Student: Which surface of the target does this minibinder cover? The target is ribonuclease P protein component 2, from the TACK group.

Target: MWLREYVLWEGEQMIKREKRRYLALEVAGEQPVDERTLLDAVQASVRKLFGEYGASKTNLKLITYIPEKRQFVLRCSHTMLEKVRAAIASITEINGKPAAIHVVGVSGTLKALSKKT

Starting binder: SDAFWDMLEDFVDFMLDNASELSNEEIAEIFKRSFPNLVKELKKERDEDFEKKLKFMLSIFRVFMKAYLGGKEGEFEKFFDKVIKEQ

Predicted starting complex, target first:
Amino acid sequence: MWLREYVLWEGEQMIKREKRRYLALEVAGEQPVDERTLLDAVQASVRKLFGEYGASKTNLKLITYIPEKRQFVLRCSHTMLEKVRAAIASITEINGKPAAIHVVGVSGTLKALSKKT
Amino acid sequence: SDAFWDMLEDFVDFMLDNASELSNEEIAEIFKRSFPNLVKELKKERDEDFEKKLKFMLSIFRVFMKAYLGGKEGEFEKFFDKVIKEQ
């Protein structure tokens, strides 16, 4: 039953309750950054700027990494978008090395985001 | 229609909400069910963005594969190729 419930979601999930934003990110810097390191850096910045409670409200999730474009896709709560953007803008290093993260697209859906990337 | 994108977002939501509580085998079954259905929907909309959409979908599956299907990556890459070519 438990597994059948998971398997059936694709065919019966017609209604969306979307309170989220997707961000397409590019990292500027000399060192490669993997998706876990990128996510951890953004979460740490949000935590630094807005505290643990503020960070928990972001629902910040890694969605994917597109190596051909060196782009990462994160998702956050729509109400926390501006705080997440500010936290990203404040990052000047990753793993102790100079880096910057540029938001190159923001959207409410993966469809709209894909057109910006 | 947006059926492909809606299904893809539903897959992402499901995985983010549930995958950490599922076994390797349960995740594998979800992939075996979900990926062919998404490819089928994608091919219904075969337009100028088909290859970009396919690569984007694959990038998402690969992130979850690396997170939850350790040891089966080779198997699933072959599976992805097979499903894409069958249609």

Tutor: Three binder helices cover a stretch of sheet and its flanking helices. Nothing here has been made or assayed; structures and outcomes are all predictions. Residues are the binder's unless marked as the target's.

Student: What would you expect from Asp10 to Asn, Leu16 to Gln, Ile30 to Val and Lys52 to Glu?

Tutor: Expect stronger binding; this becomes the running best. Glu52 turns a like-charge encounter with target Lys69 into a salt bridge. Asn10 and Gln16 add backbone-mediated hydrogen bonds with target Trp9 and Leu62, and Val30 reaches target Trp2. Any could contribute.

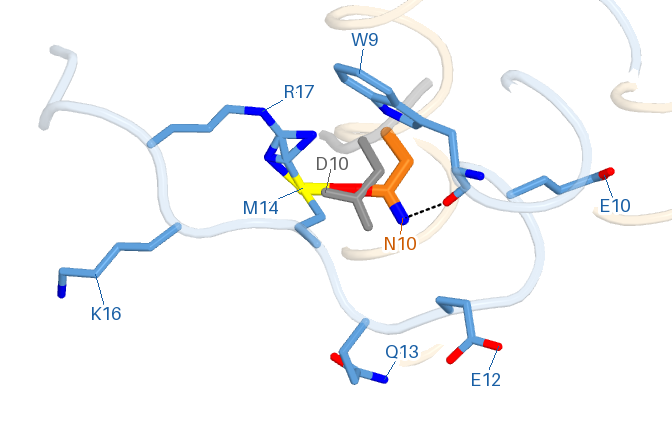
Asp10 (gray) to Asn (orange), with target residues including Trp9 and Gln13 in blue. The close-ups each come from a single predicted structure, whose polar contacts are dashed; some don't hold up in repeat predictions, and the text doesn't count them.

Student: True or false: Leu38 to Ile costs binding.

Tutor: True, as predicted. Neither side chain keeps contact with the target, yet Leu8, Asn10 and Asp13 lose contacts, suggesting an indirect effect.

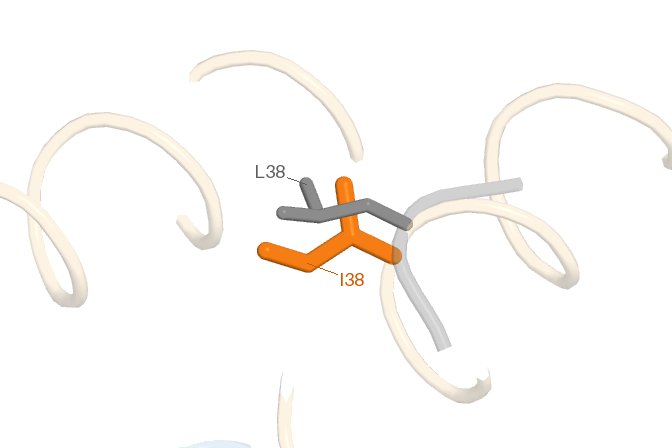
Leu38 to Ile, with no target residue nearby.

Student: Consider Leu22 to Met and Asn37 to Ala. Do they raise, lower or preserve binding?

Tutor: They roughly preserve predicted binding. Packing against target Trp2 and a hydrogen bond to target Glu10 disappear, so both seem dispensable.

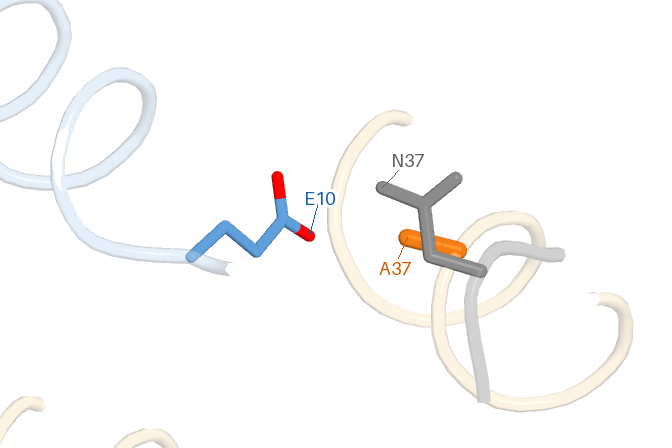
Asn37 to Ala, beside target Glu10.

Student: What would you expect from Met7 to Asn, Glu9 to Gln, Glu26 to Leu and Phe56 to Leu?

Tutor: Expect weaker binding. Neutral Gln9 keeps its hydrogen bonds but loses the salt bridge to target Arg20, while the smaller Leu56 no longer reaches target Leu110. Either loss could matter.

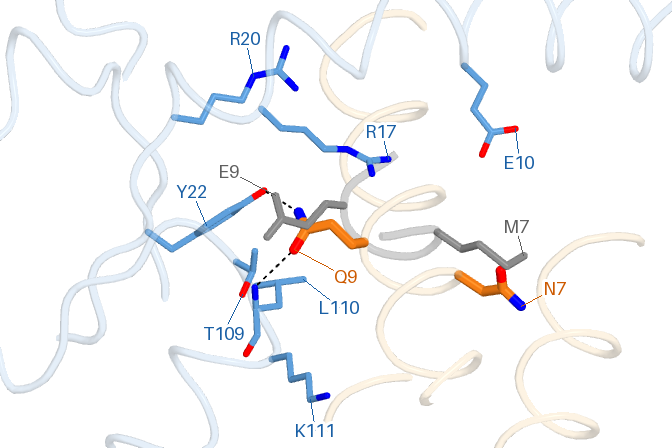
Glu9 to Gln and Met7 to Asn, with target Glu10, Arg20 and Tyr22.

Student: True or false: Met7 to Phe, Arg33 to Ala, Phe56 to Leu and Ile60 to Val cost binding.

Tutor: True; the predicted loss is large, with no reliable placement. Alanine cannot reproduce Arg33's salt bridge to target Glu10, and shrinking positions 56 and 60 may loosen packing against the sheet.

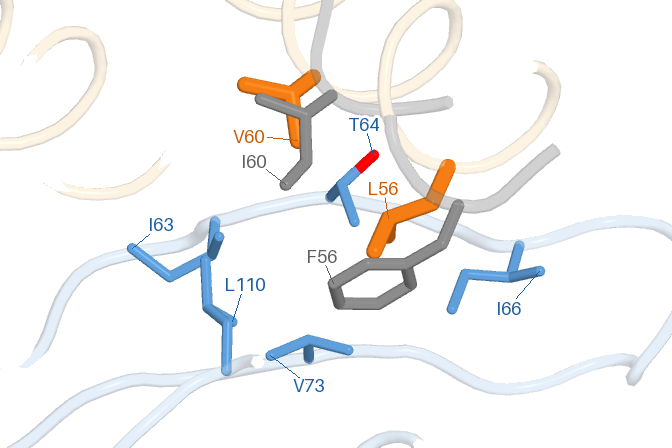
Phe56 to Leu and Ile60 to Val, with target Thr64, Ile66 and Leu110.

Student: Consider Asn37 to Asp. Does binding rise, fall or hold?

Tutor: It is predicted to hold, roughly. The hydrogen bond to target Glu10 goes and the binder shifts, but new packing against target Leu3 may compensate.

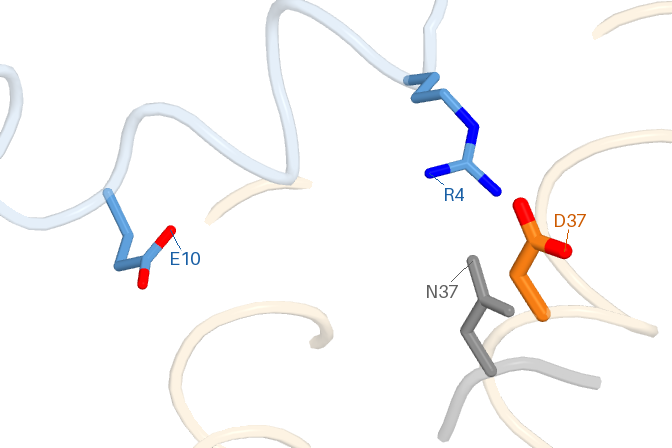
Asn37 to Asp, with target Arg4 and Glu10.

Student: What would you expect from Phe14 to His, Asp17 to Val, Ile60 to Val and Lys66 to Glu?

Tutor: Expect much weaker binding, with the docking uncertain. Polar histidine may replace Phe14 poorly against target Tyr6 and Trp9, and Glu66 could repel target Glu35, Lys66's salt-bridge partner.

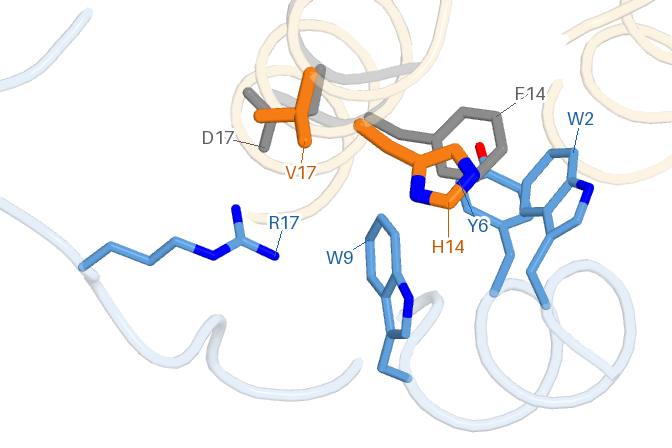
Phe14 to His and Asp17 to Val, with target Tyr6, Trp9 and Arg17.

Student: True or false: Asp13 to Asn and Leu22 to Ile cost binding.

Tutor: True, predicted binding falls. Asp13 pairs with target Arg17, Arg20 and Arg75; asparagine trades those salt bridges for a hydrogen bond to the last. Ile22 loses target Trp2, but Met22 does so harmlessly, making lost charge the likelier cause.

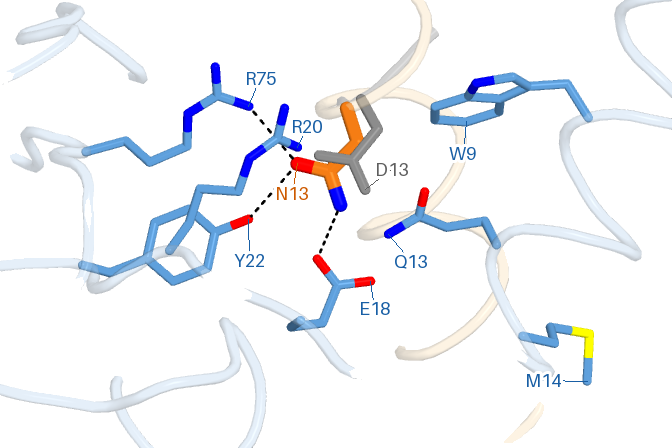
Asp13 to Asn, with target Trp9, Arg20 and Arg75.

Student: Consider Leu8 to Phe and Glu29 to Asp. Is binding raised, lowered or preserved?

Tutor: Lowered sharply, in the prediction. Phe8 still meets target Leu110, but the shorter Asp29 loses target Trp2, as does Val30. Phenylalanine's bulk might also disturb the fit.

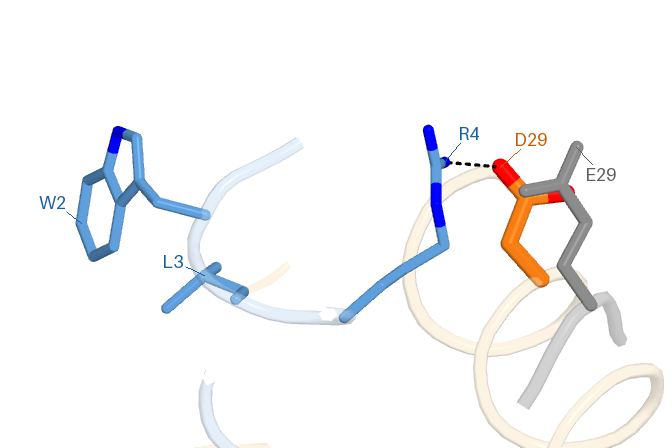
Glu29 to Asp, with target Trp2, Leu3 and Arg4.

Student: What would you expect from Ala67 to Met?

Tutor: Expect stronger binding, so Met67 joins the running best. Neither residue steadily touches the target. Asp2 gains packing against target Lys111, but the contacts don't really explain the improvement.

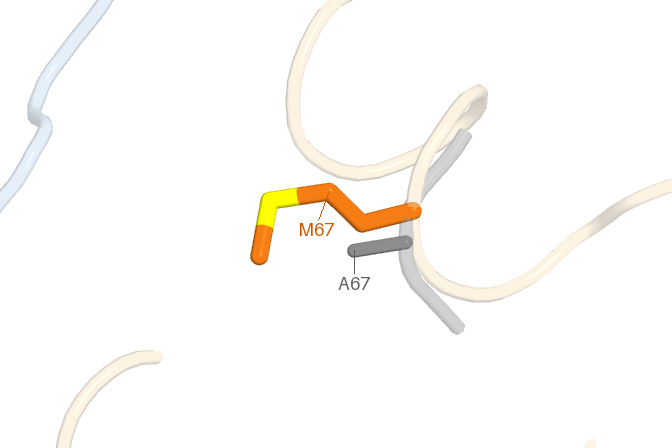
Ala67 to Met, with no target residue nearby.

Student: True or false: Leu8 to Ala, Leu22 to Phe, Glu26 to Ala and Phe56 to Trp cost binding.

Tutor: True, a steep loss is predicted. Ala8 gives up target Leu110. Bulky Trp56 reaches more of the sheet, but the binder shifts and Ser59 loses a hydrogen bond to target Thr64, perhaps through crowding.

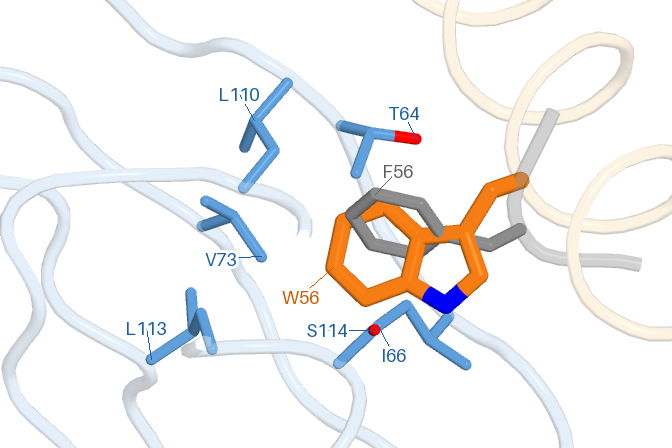
Phe56 to Trp, with target Thr64, Ile66, Val73 and Ser114.

Student: Consider Asp6 to Ala, Leu8 to Val, Glu26 to Ile and Val30 to Ile. Which way does binding go?

Tutor: Far down, as modelled. Both isoleucines gain packing against target Trp2, but Val8 only grazes target Leu110. Phenylalanine, alanine and valine at position 8 all accompany large losses, suggesting leucine fits especially well, though none appears alone.

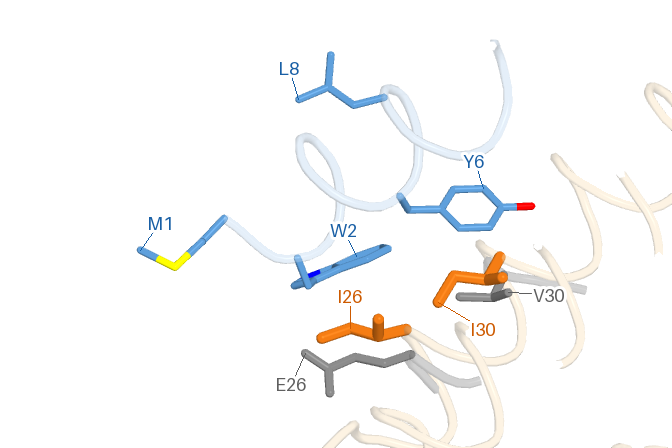
Val30 to Ile and Glu26 to Ile, with target Trp2 and Tyr6.

Student: What would you expect from Arg33 to Pro?

Tutor: Expect far weaker binding. In the running best, Arg33 merely brushes target Trp9, so little contact is lost. Proline, lacking a backbone amide hydrogen, probably disrupts the binder's second helix.

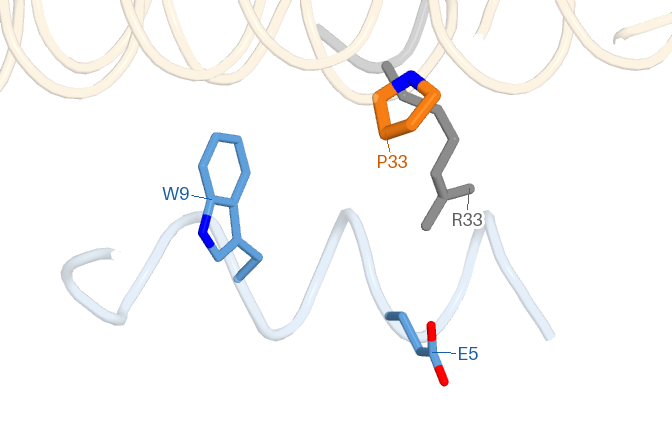
Arg33 to Pro, with target Glu5 and Trp9.

Student: True or false: Lys55 to Ile and Phe64 to Met cost binding.

Tutor: False; predicted binding improves, and both carry forward. Ile55 rests against target Glu68 as lysine does, while Met64 newly skims target Ile63. Asp49 gains a salt bridge to target Lys115, so subtle repacking may be responsible.

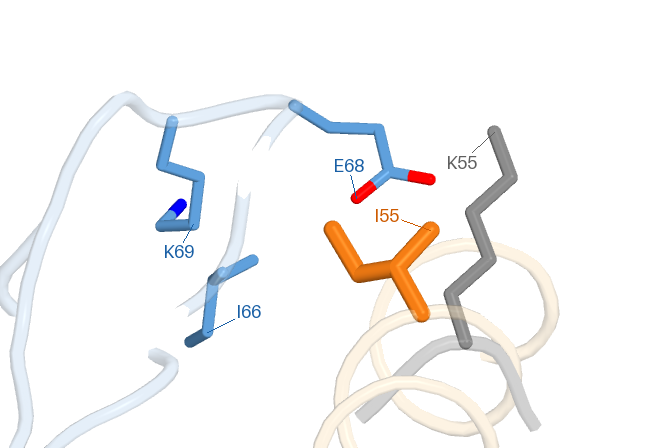
Lys55 to Ile, with target Ile66, Glu68 and Lys69.

Student: Consider Phe31 to Ile, Arg46 to Gly, Phe56 to Met and Val63 to Thr. Do they raise, lower or preserve binding?

Tutor: They raise predicted binding and enter the running best. Threonine resembles valine in shape but carries a hydroxyl, and it adds hydrogen bonds to target Thr64 and the backbone of target Tyr65. Met56 retains target Ile66; positions 31 and 46 stay off the interface. The new bonds plausibly help, though no replacement is isolated.

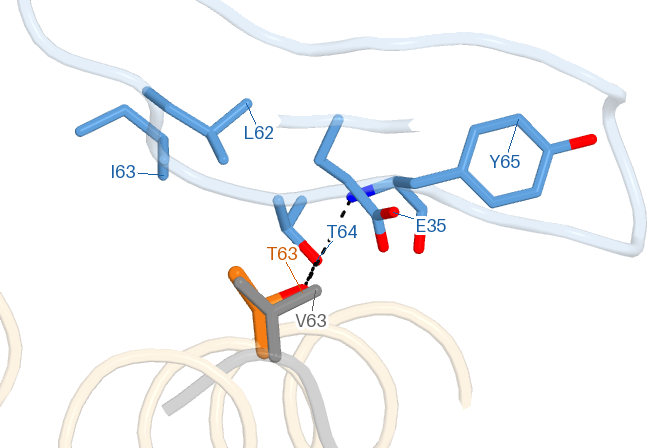
Val63 to Thr, with target Glu35, Thr64 and Tyr65.

Student: What would you expect from Asp2 to Asn, Phe14 to His, Met56 to Ser and Thr63 to Ala?

Tutor: Expect much weaker binding, with no trustworthy complex. Likely casualties are Asp2's salt bridge to target Lys111, hydrophobic packing at positions 14 and 56, and Thr63's hydrogen bonds.

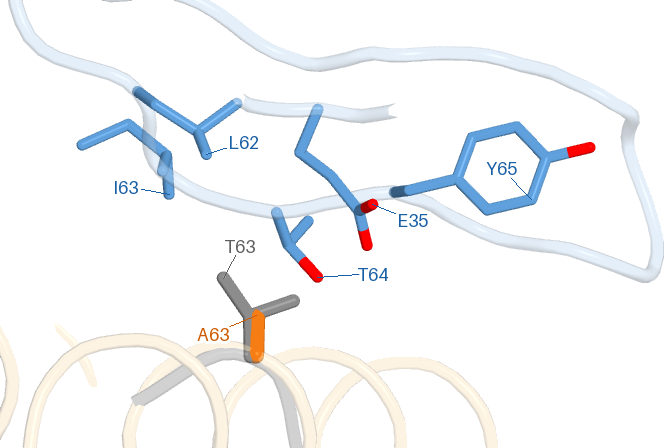
Thr63 to Ala, overlaid on the earlier design's pose, with target Thr64 and Tyr65.

Student: True or false: Glu9 to Lys, Gln16 to Glu, Glu26 to Asp and Thr63 to Leu cost binding.

Tutor: True, predicted binding drops greatly, and placement is uncertain. Lys9 would put positive charge where Glu9 pairs with target Arg20, and Leu63 lacks threonine's hydroxyl. Both are plausible causes.

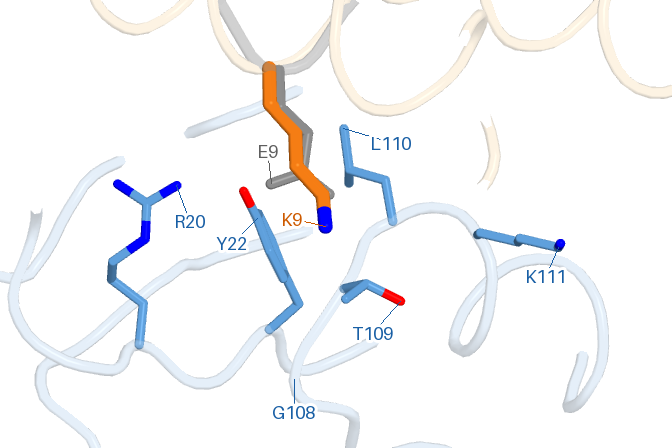
Glu9 to Lys, overlaid on the earlier design's pose, with target Arg20, Tyr22 and Leu110.

Student: Which design is best overall?

Tutor: The one from trial 15, predicted to bind far better than the start. It carries Asn10, Gln16, Val30, Ile31, Gly46, Glu52, Ile55, Met56, Thr63, Met64 and Met67.

Final binder: SDAFWDMLENFVDFMQDNASELSNEEIAEVIKRSFPNLVKELKKEGDEDFEEKLIMMLSIFRTMMKMYLGGKEGEFEKFFDKVIKEQ

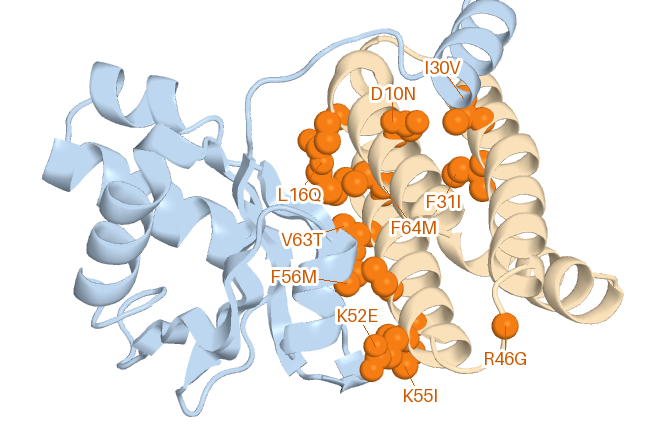
The final complex, target pale blue and binder pale orange, with side chains differing from the start as orange spheres.

Student: So what does this target want?

Tutor: The predictions favor acidic Glu9 and Asp13 facing the target's arginine cluster, with Trp5 and Leu8 against target Leu110, and Phe14 and Val30 against target Trp2 and Tyr6. Along the sheet, they favor hydrophobic Met56 and Ile60, plus hydrogen bonding from Gln16, Ser59 and Thr63.

They disfavor neutralizing or reversing those acids, resizing Leu8, histidine at 14, losing the hydroxyl at 63, and proline within the second helix. Most of these lessons come from grouped replacements, so their individual weights remain uncertain.